Side-chain replacements in a minibinder against the ferric uptake regulation protein

Target, the ferric uptake regulation protein from Pseudomonadota: MGKRGEEMQTAVLAILRDIKSPHSAYTLLDRLQETYPKIAPPTVYRALAALVERGQIHRLESLNAYVACQSEAHHQASVLSICEDCGIVEETFEPDIFSRLSAALRKSGFSAQRHIIEVNGICASCGPAQAAV

Starting binder: SDQEEKARILPKMKALLPKLRATLKYMEENNIAPGDIKIHAEFIKEFASSVENSDKLSAKDMAKMLKWGRQFLQVMQEEVAAAQ

The two are predicted to dock like this:
């Protein structure tokens, strides 16, 4: 990974941390070309892939978008809850769920290397207070 | 006008999409630049979505996506050439 790759990863991560809602690679590339007019688009996509691999951002498969990890220490055991009304993404640390899933899959001989759990729903701010329990 | 510009751009995007897809398929089948396969697939997914949802994009946004599509195709073709 060269200097441009490291610089681009830093720039992408800074944008995603500043913008707390999910953003597509298209939106990120558009934003980055304002600062780096000559940046080749594959460089941005490589930076996104590297950041996901290192657990600094999450790829939201259902939205084809990215969001910064809220807790870098626990990214691999997080459930991503996406509000269908306001678009906020909440990260919930659930190591027991991921551990149980891995164990269940291992019983059939499957070795899970990465889990992606996305849950669509309504956040507390947009929904009724019934989830207060 | 914005609509006239979009009418000129959209056919070019539609013509580019199958070239992107065919090149990626060839690279997958021949294990060319395997480290880039997911990156190219990700872009092609975004490009295809832009074609499908062009009514929600400005002509400026479509022109940017077309430019990026051409740059991606060029990179993929260079990777294919390097593998030969």
């Amino acid at each position: 990974m060269g200097k441009r790759g490291e610089e681009m990863q830093t720039a992408v991560l800074a944008i995603l941390r500043d913008i707390k809602s999910p953003h597509s690679a298209y939106t990120l590339l558009d934003r980055l070309q304002e600062t780096y007019p000559k940046i080749a688009p594959p460089t941005v996509y490589r930076a996104l892939a590297a950041l996901v691999e290192r657990g600094q951002i999450h790829r939201l498969e259902s939205l084809n978008a990215y969001v910064a990890c809220q807790s870098e220490a626990h990214h691999q055991a997080s459930v991503l809850s996406i509000c269908e009304d306001c678009g906020i993404v909440e990260e919930t640390f659930e190591p027991d769920i991921f551990s149980r899933l891995s164990a269940a899959l291992r019983k059939s001989g499957f070795s899970a290397q990465r889990h992606i759990i996305e849950v669509n729903g309504i956040c507390a701010s947009c929904g009724p207070a019934q989830a207060a329990v | 006008s914005d609509q006239e510009e979009k009418a000129r751009i959209l056919p070019k995007m539609k013509a580019l999409l199958p070239k992107l897809r065919a090149t990626l398929k060839y690279m997958e089948e021949n294990n060319i630049a395997p480290g880039d396969i997911k990156i190219h697939a990700e872009f092609i997914k975004e490009f295809a979505s832009s074609v499908e949802n062009s009514d929600k994009l400005s002509a400026k946004d479509m022109a940017k996506m077309l430019k990026w599509g051409r740059q991606f195709l060029q990179v993929m073709q260079e990777e294919v050439a390097a593998a030969q």

All structures and outcomes described here were computed, and none was measured.

Ile39→Asp, in helix 2 of the binder, ranked lower than the starting design, which remained the parent. Ile39 had rested against target Tyr45 and Arg46, whereas the mutant could not be placed on the target with confidence. Despite the nearby arginine, this site probably needed a nonpolar group, since burying a carboxylate strips it of water.

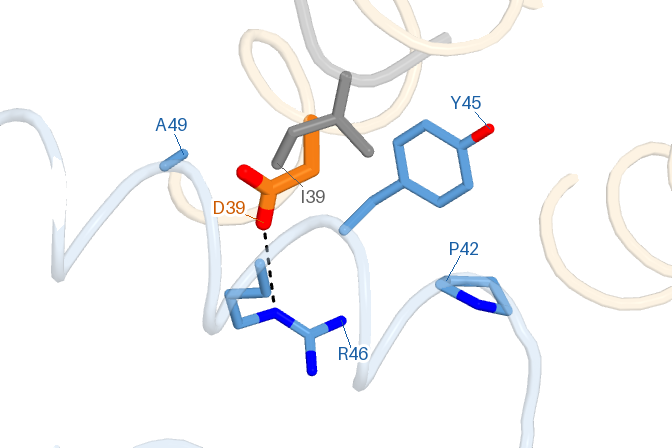
Ile39→Asp near target Pro42, Tyr45 and Arg46, with the old side chain gray, the new one orange and target residues blue. Only one of the repeated predictions is pictured each time, with dashes for its possible hydrogen bonds; the description keeps to bonds found in a majority of the models.

Glu42→Gln, also in helix 2, left the rank essentially unchanged. The neutral amide gave up the salt bridge to target Arg59 but lay against that residue and Tyr45. Binder Glu46 paired with Arg59 instead, which may have compensated for this and for some packing lost along helix 3.

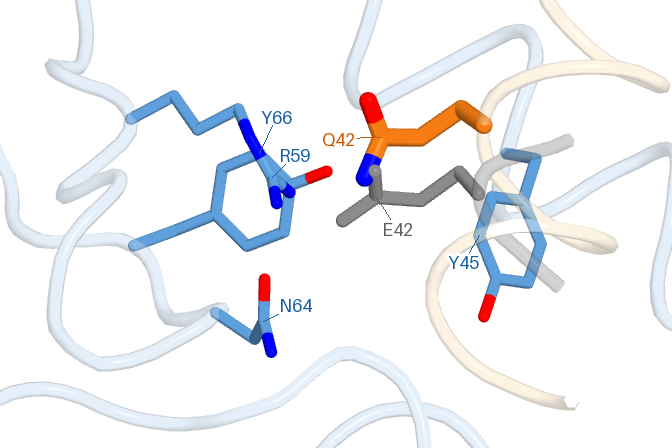
Glu42→Gln with target Tyr45, Arg59, Asn64 and Tyr66.

The Ile39→Glu mutant ranked far lower than the parent. As with aspartate, no reliable complex was predicted. A longer linker to the carboxylate apparently could not replace the hydrocarbon surface that isoleucine presented to target Tyr45 and Arg46.

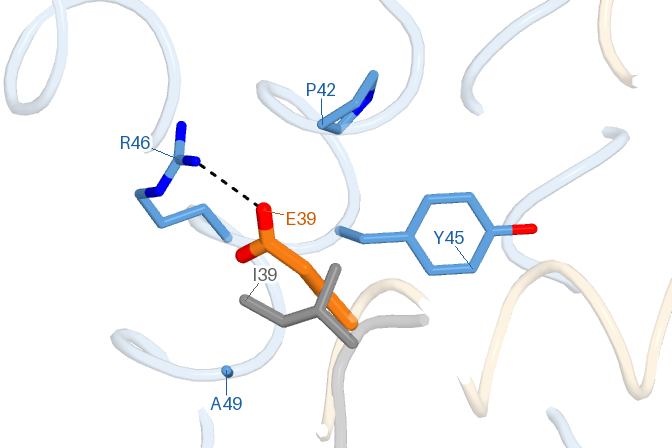
Ile39→Glu beside target Pro42, Tyr45 and Arg46.

Asp61→Asn, in helix 3, ranked about level with the parent. Both side chains hydrogen-bonded to target Tyr26 and packed against it, suggesting that this contact did not require a negative charge.

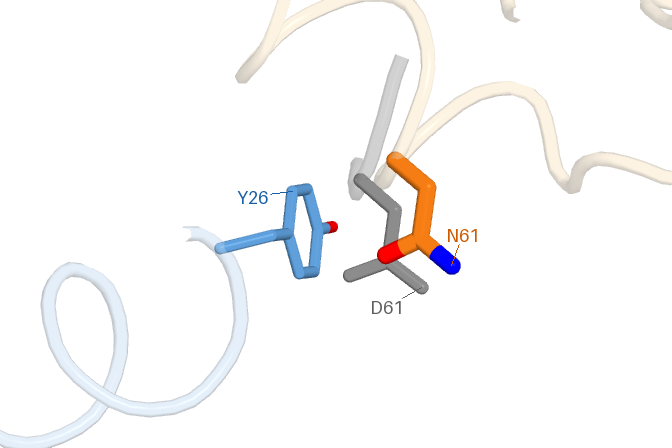
Asp61→Asn beside target Tyr26.

With Trp68→Tyr, further along helix 3, the rank hardly moved. Tryptophan had covered target Tyr26, Leu29, Asp30 and Pro41, while the smaller ring reached only Tyr26 and Leu29. The extra reach of the indole seemed to add little.

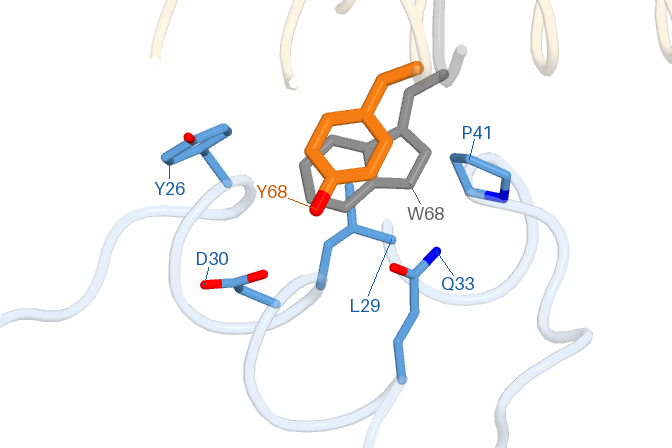
Trp68→Tyr with target Tyr26, Leu29, Asp30 and Pro41.

Trp68→Gln made no appreciable difference to the rank either. Glutamine kept the packing against target Tyr26 and Leu29 and formed a hydrogen bond to the Tyr26 backbone, while binder Gln71 gained one to target Gln33. These polar interactions may have offset the missing aromatic surface.

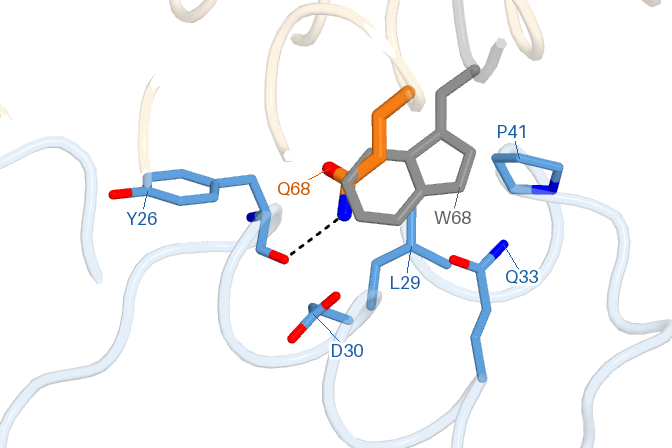
Trp68→Gln with target Tyr26, Leu29 and Gln33.

The helix 2 replacement Lys45→Ser ranked alongside the parent. Lysine had placed a positive charge near target Arg59, and serine made no persistent contact. Any repulsion relieved was probably small, as a flexible lysine can turn toward solvent.

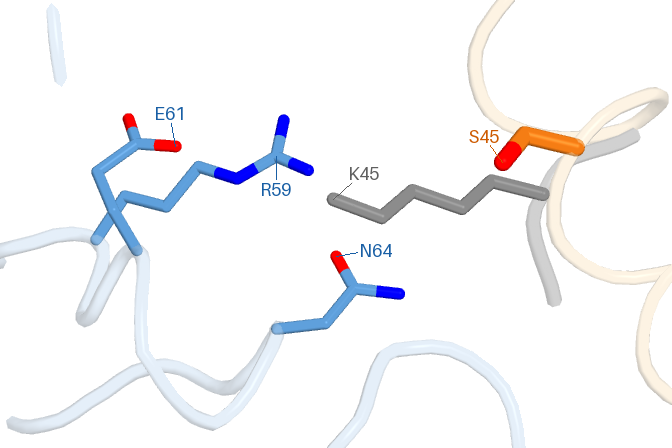
Lys45→Ser near target Arg59, Glu61 and Asn64.

Ile39→Val ranked higher, and this mutant became the parent. Valine touched target Tyr45 and Arg46 just as isoleucine had, so the contacts did not explain the gain. Taken with the acidic replacements, the result suggested a site suited to a compact, branched, nonpolar side chain.

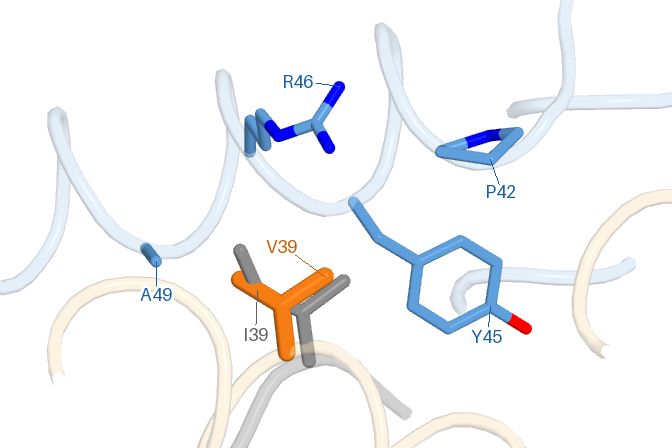
Ile39→Val beside target Pro42, Tyr45 and Arg46.

Glu42→Gln, repeated in the Val39 parent, again had little effect on rank. Here glutamate had made both a salt bridge to target Arg59 and a hydrogen bond to target Tyr66. Glutamine lost these but still lay against Tyr45 and Arg59, so packing may have mattered more than charge. Binder Met65 and Trp68 also parted from target Tyr26 and Asp30, respectively.

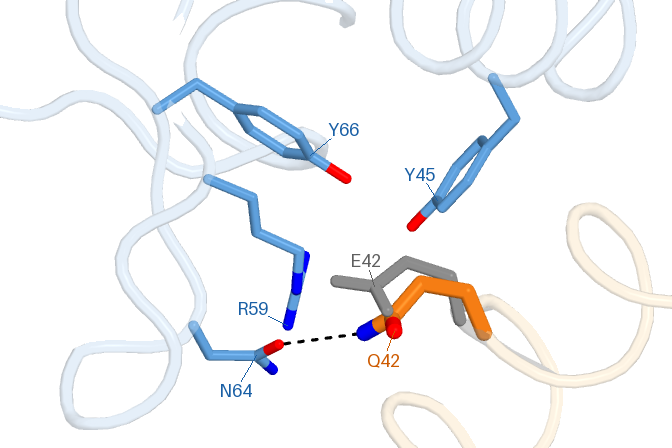
Glu42→Gln among target Tyr45, Arg59, Asn64 and Tyr66.

Phe72→Thr, in helix 3, ranked far higher and was carried forward with Val39. The phenyl ring had sat against target Pro41, Pro42 and Tyr45, whereas threonine only grazed the prolines. New contacts appeared on helix 2, where binder Val39 and His40 met target Pro42 and binder Phe43 met Pro41. The bulky ring had plausibly acted as a wedge, keeping helix 2 from settling against the prolines.

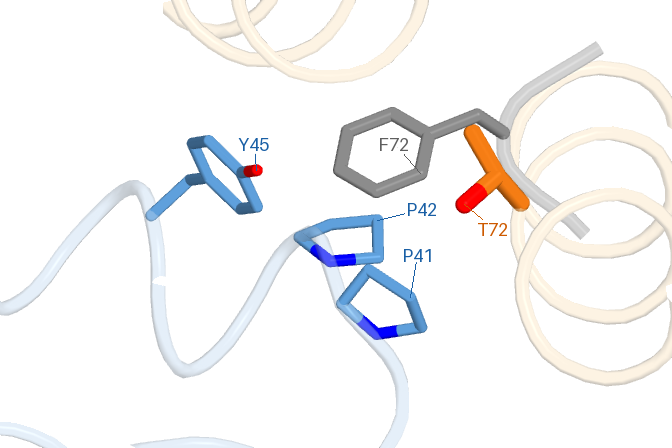
Phe72→Thr with target Pro41, Pro42 and Tyr45.

Lys45→Ile ranked much the same as the new parent. It removed the positive charge near target Arg59, but isoleucine, like serine, found no lasting partner on the target. The position appeared to contribute little to the interface.

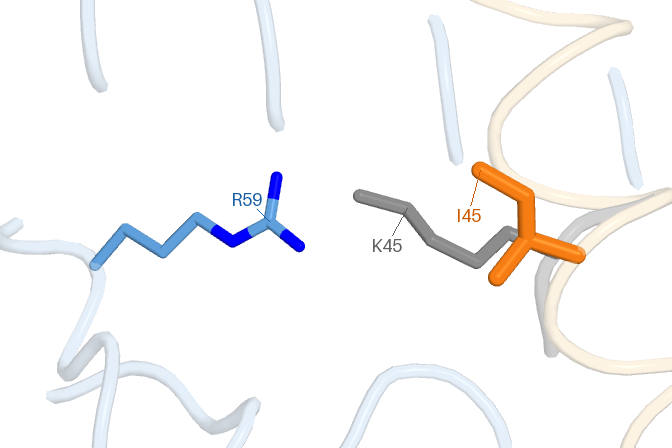
Lys45→Ile near target Arg59.

The Glu46→Asp mutant, altered in helix 2, ranked higher and became the parent, retaining Val39 and Thr72. Glutamate had hydrogen-bonded to target Asn64. Aspartate preserved that bond and added both a hydrogen bond and packing with target Tyr45. Being shorter by a methylene, it probably held its carboxylate where both residues could reach it.

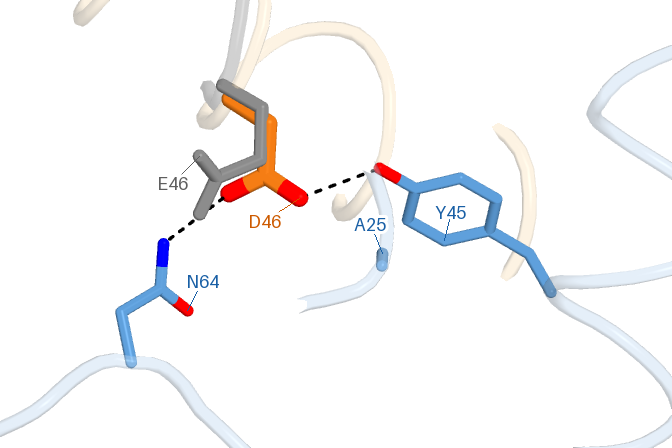
Glu46→Asp with target Ala25, Tyr45 and Asn64.

Thr72→Phe, which restored the starting residue, ranked far lower, and threonine was kept. The ring regained target Pro41, Pro42 and Tyr45, but binder Val39, His40 and Phe43 lost their proline contacts. A new salt bridge from binder Lys45 to target Glu61 did not make up the difference. This reversal supported the inference that bulk at position 72 obstructed helix 2.

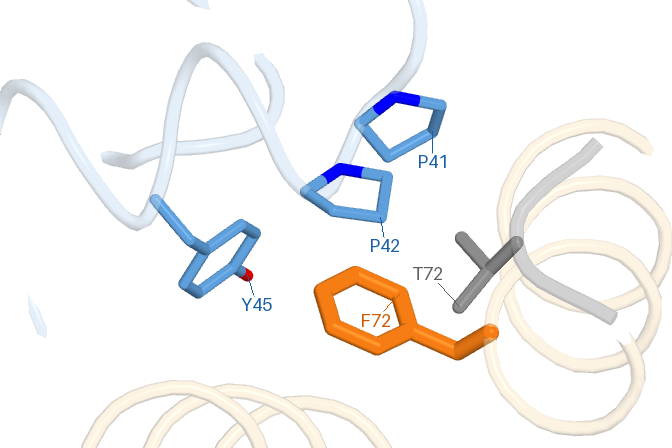
Thr72→Phe with target Pro41, Pro42 and Tyr45.

With Lys64→Trp, in helix 3, the design ranked lower than the parent. Lysine had lain along target Tyr26 and Asp30 and formed a salt bridge with the latter. Tryptophan touched only target Gln33, which binder Trp68 no longer reached. The site seemed to favor a slender cation that could both pack and pair with the acid.

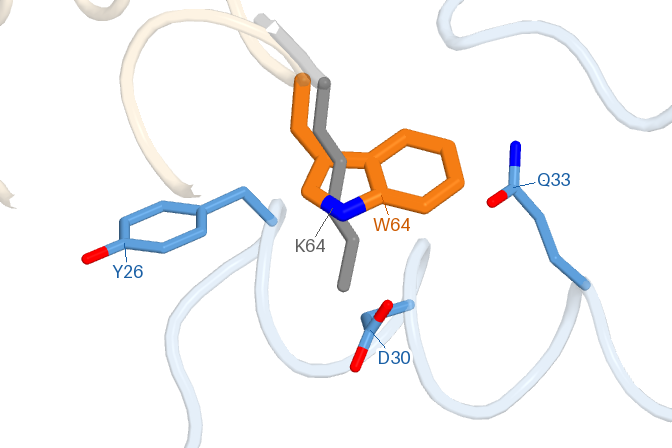
Lys64→Trp near target Tyr26, Asp30 and Gln33.

The adjacent replacement Met65→Ile produced no clear shift in rank. Either residue packed against target Tyr26. In the mutant, that tyrosine lost its contacts with binder Asp61 but gained backbone hydrogen bonds with binder Asp46 and Phe47 and packing with Asp46, possibly an even exchange.

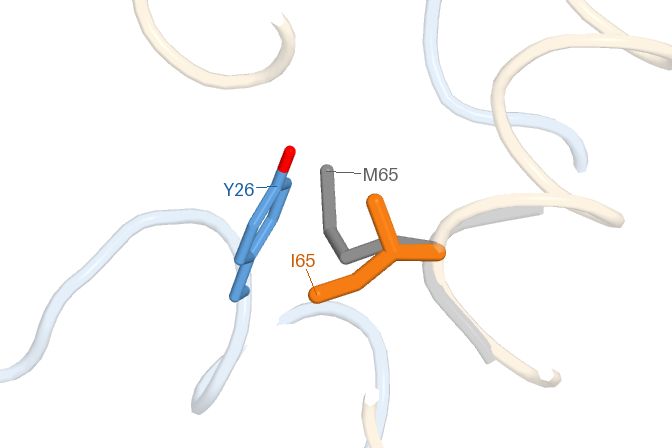
Met65→Ile beside target Tyr26.

Asp46→Ser ranked lower, so aspartate stayed. The hydrogen bonds to target Tyr45 and Asn64 disappeared, leaving only a glancing contact with Tyr45. A small hydroxyl was presumably unable to span these residues as the carboxylate had.

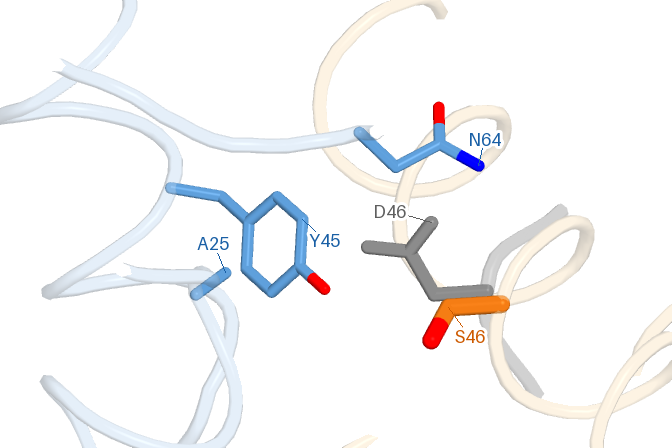
Asp46→Ser with target Ala25, Tyr45 and Asn64.

Asp36→Glu, in helix 2, ranked on a par with the parent. The longer acid maintained the salt bridge to target Arg46, although binder Glu79 lost its own bridge to that residue. An acid at position 36 may have been enough to satisfy the arginine.

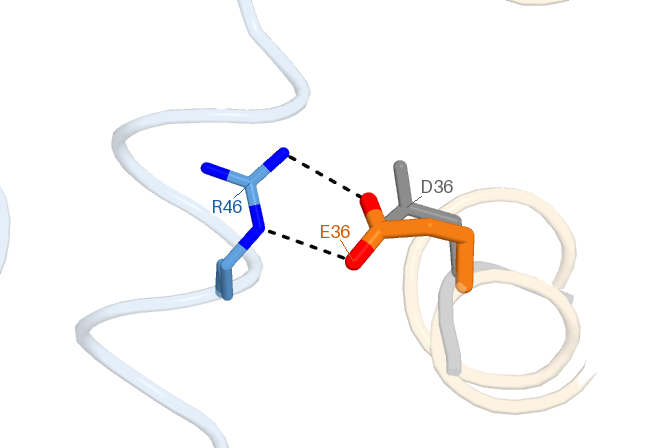
Asp36→Glu beside target Arg46.

After Asp61→Glu, the rank stayed about where it was. Glutamate still leaned on target Tyr26 but lacked the hydrogen bond made by aspartate, and binder Gln71 lost contact with target Ala40. Neither interaction appeared essential.

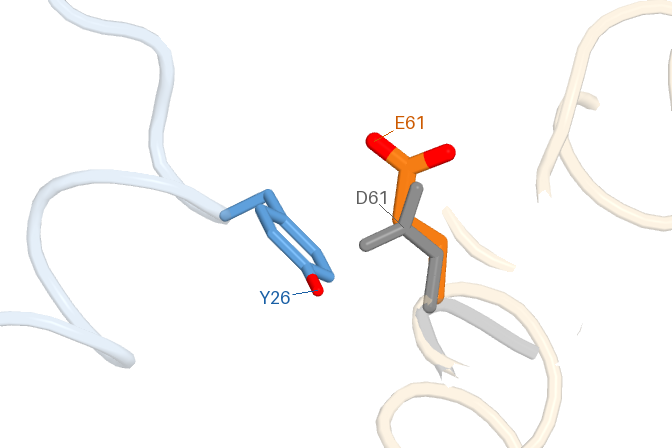
Asp61→Glu beside target Tyr26.

Phe43→Tyr, in helix 2, ranked neither clearly higher nor lower, and the parent was retained. Both rings lay against target Pro41 and Tyr45, so the added hydroxyl seemed to be accommodated without benefit. Target Tyr26 traded its contacts with binder Asp61 for a backbone hydrogen bond with binder Phe47.

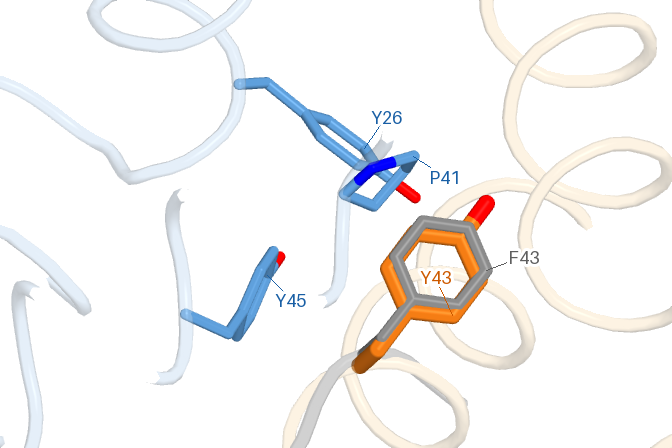
Phe43→Tyr with target Tyr26, Pro41 and Tyr45.

The best design combined Ile39→Val, Glu46→Asp and Phe72→Thr. It ranked far higher than the starting binder, and its interface was predicted with confidence.

Its sequence was: SDQEEKARILPKMKALLPKLRATLKYMEENNIAPGDIKVHAEFIKDFASSVENSDKLSAKDMAKMLKWGRQTLQVMQEEVAAAQ

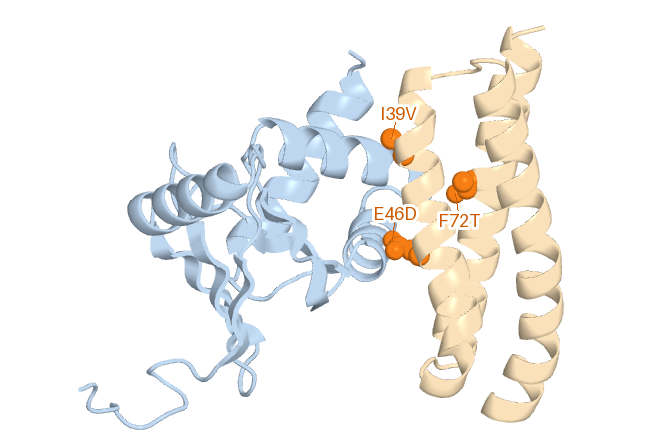
The whole final complex, with the target pale blue, the binder pale orange and side chains that differ from the start as orange spheres.

Overall, the predictions favored a binder whose helix 2 fitted closely against target Pro41, Pro42, Tyr45 and Arg46. That fit went with a compact nonpolar residue at binder position 39, an aromatic ring at 43, an aspartate at 46 linking target Tyr45 and Asn64, and a small residue at 72 that apparently left room for Val39, His40 and Phe43 to reach the prolines. On helix 3, lysine was preferred at 64, opposite target Asp30, while either acid at helix 2 position 36 paired with target Arg46. Binder positions 42, 45, 61, 65 and 68 tolerated the replacements tried. For predicted binding, the changes to avoid were an acid at 39, serine at 46, tryptophan at 64 and phenylalanine at 72, even though that ring made contacts of its own.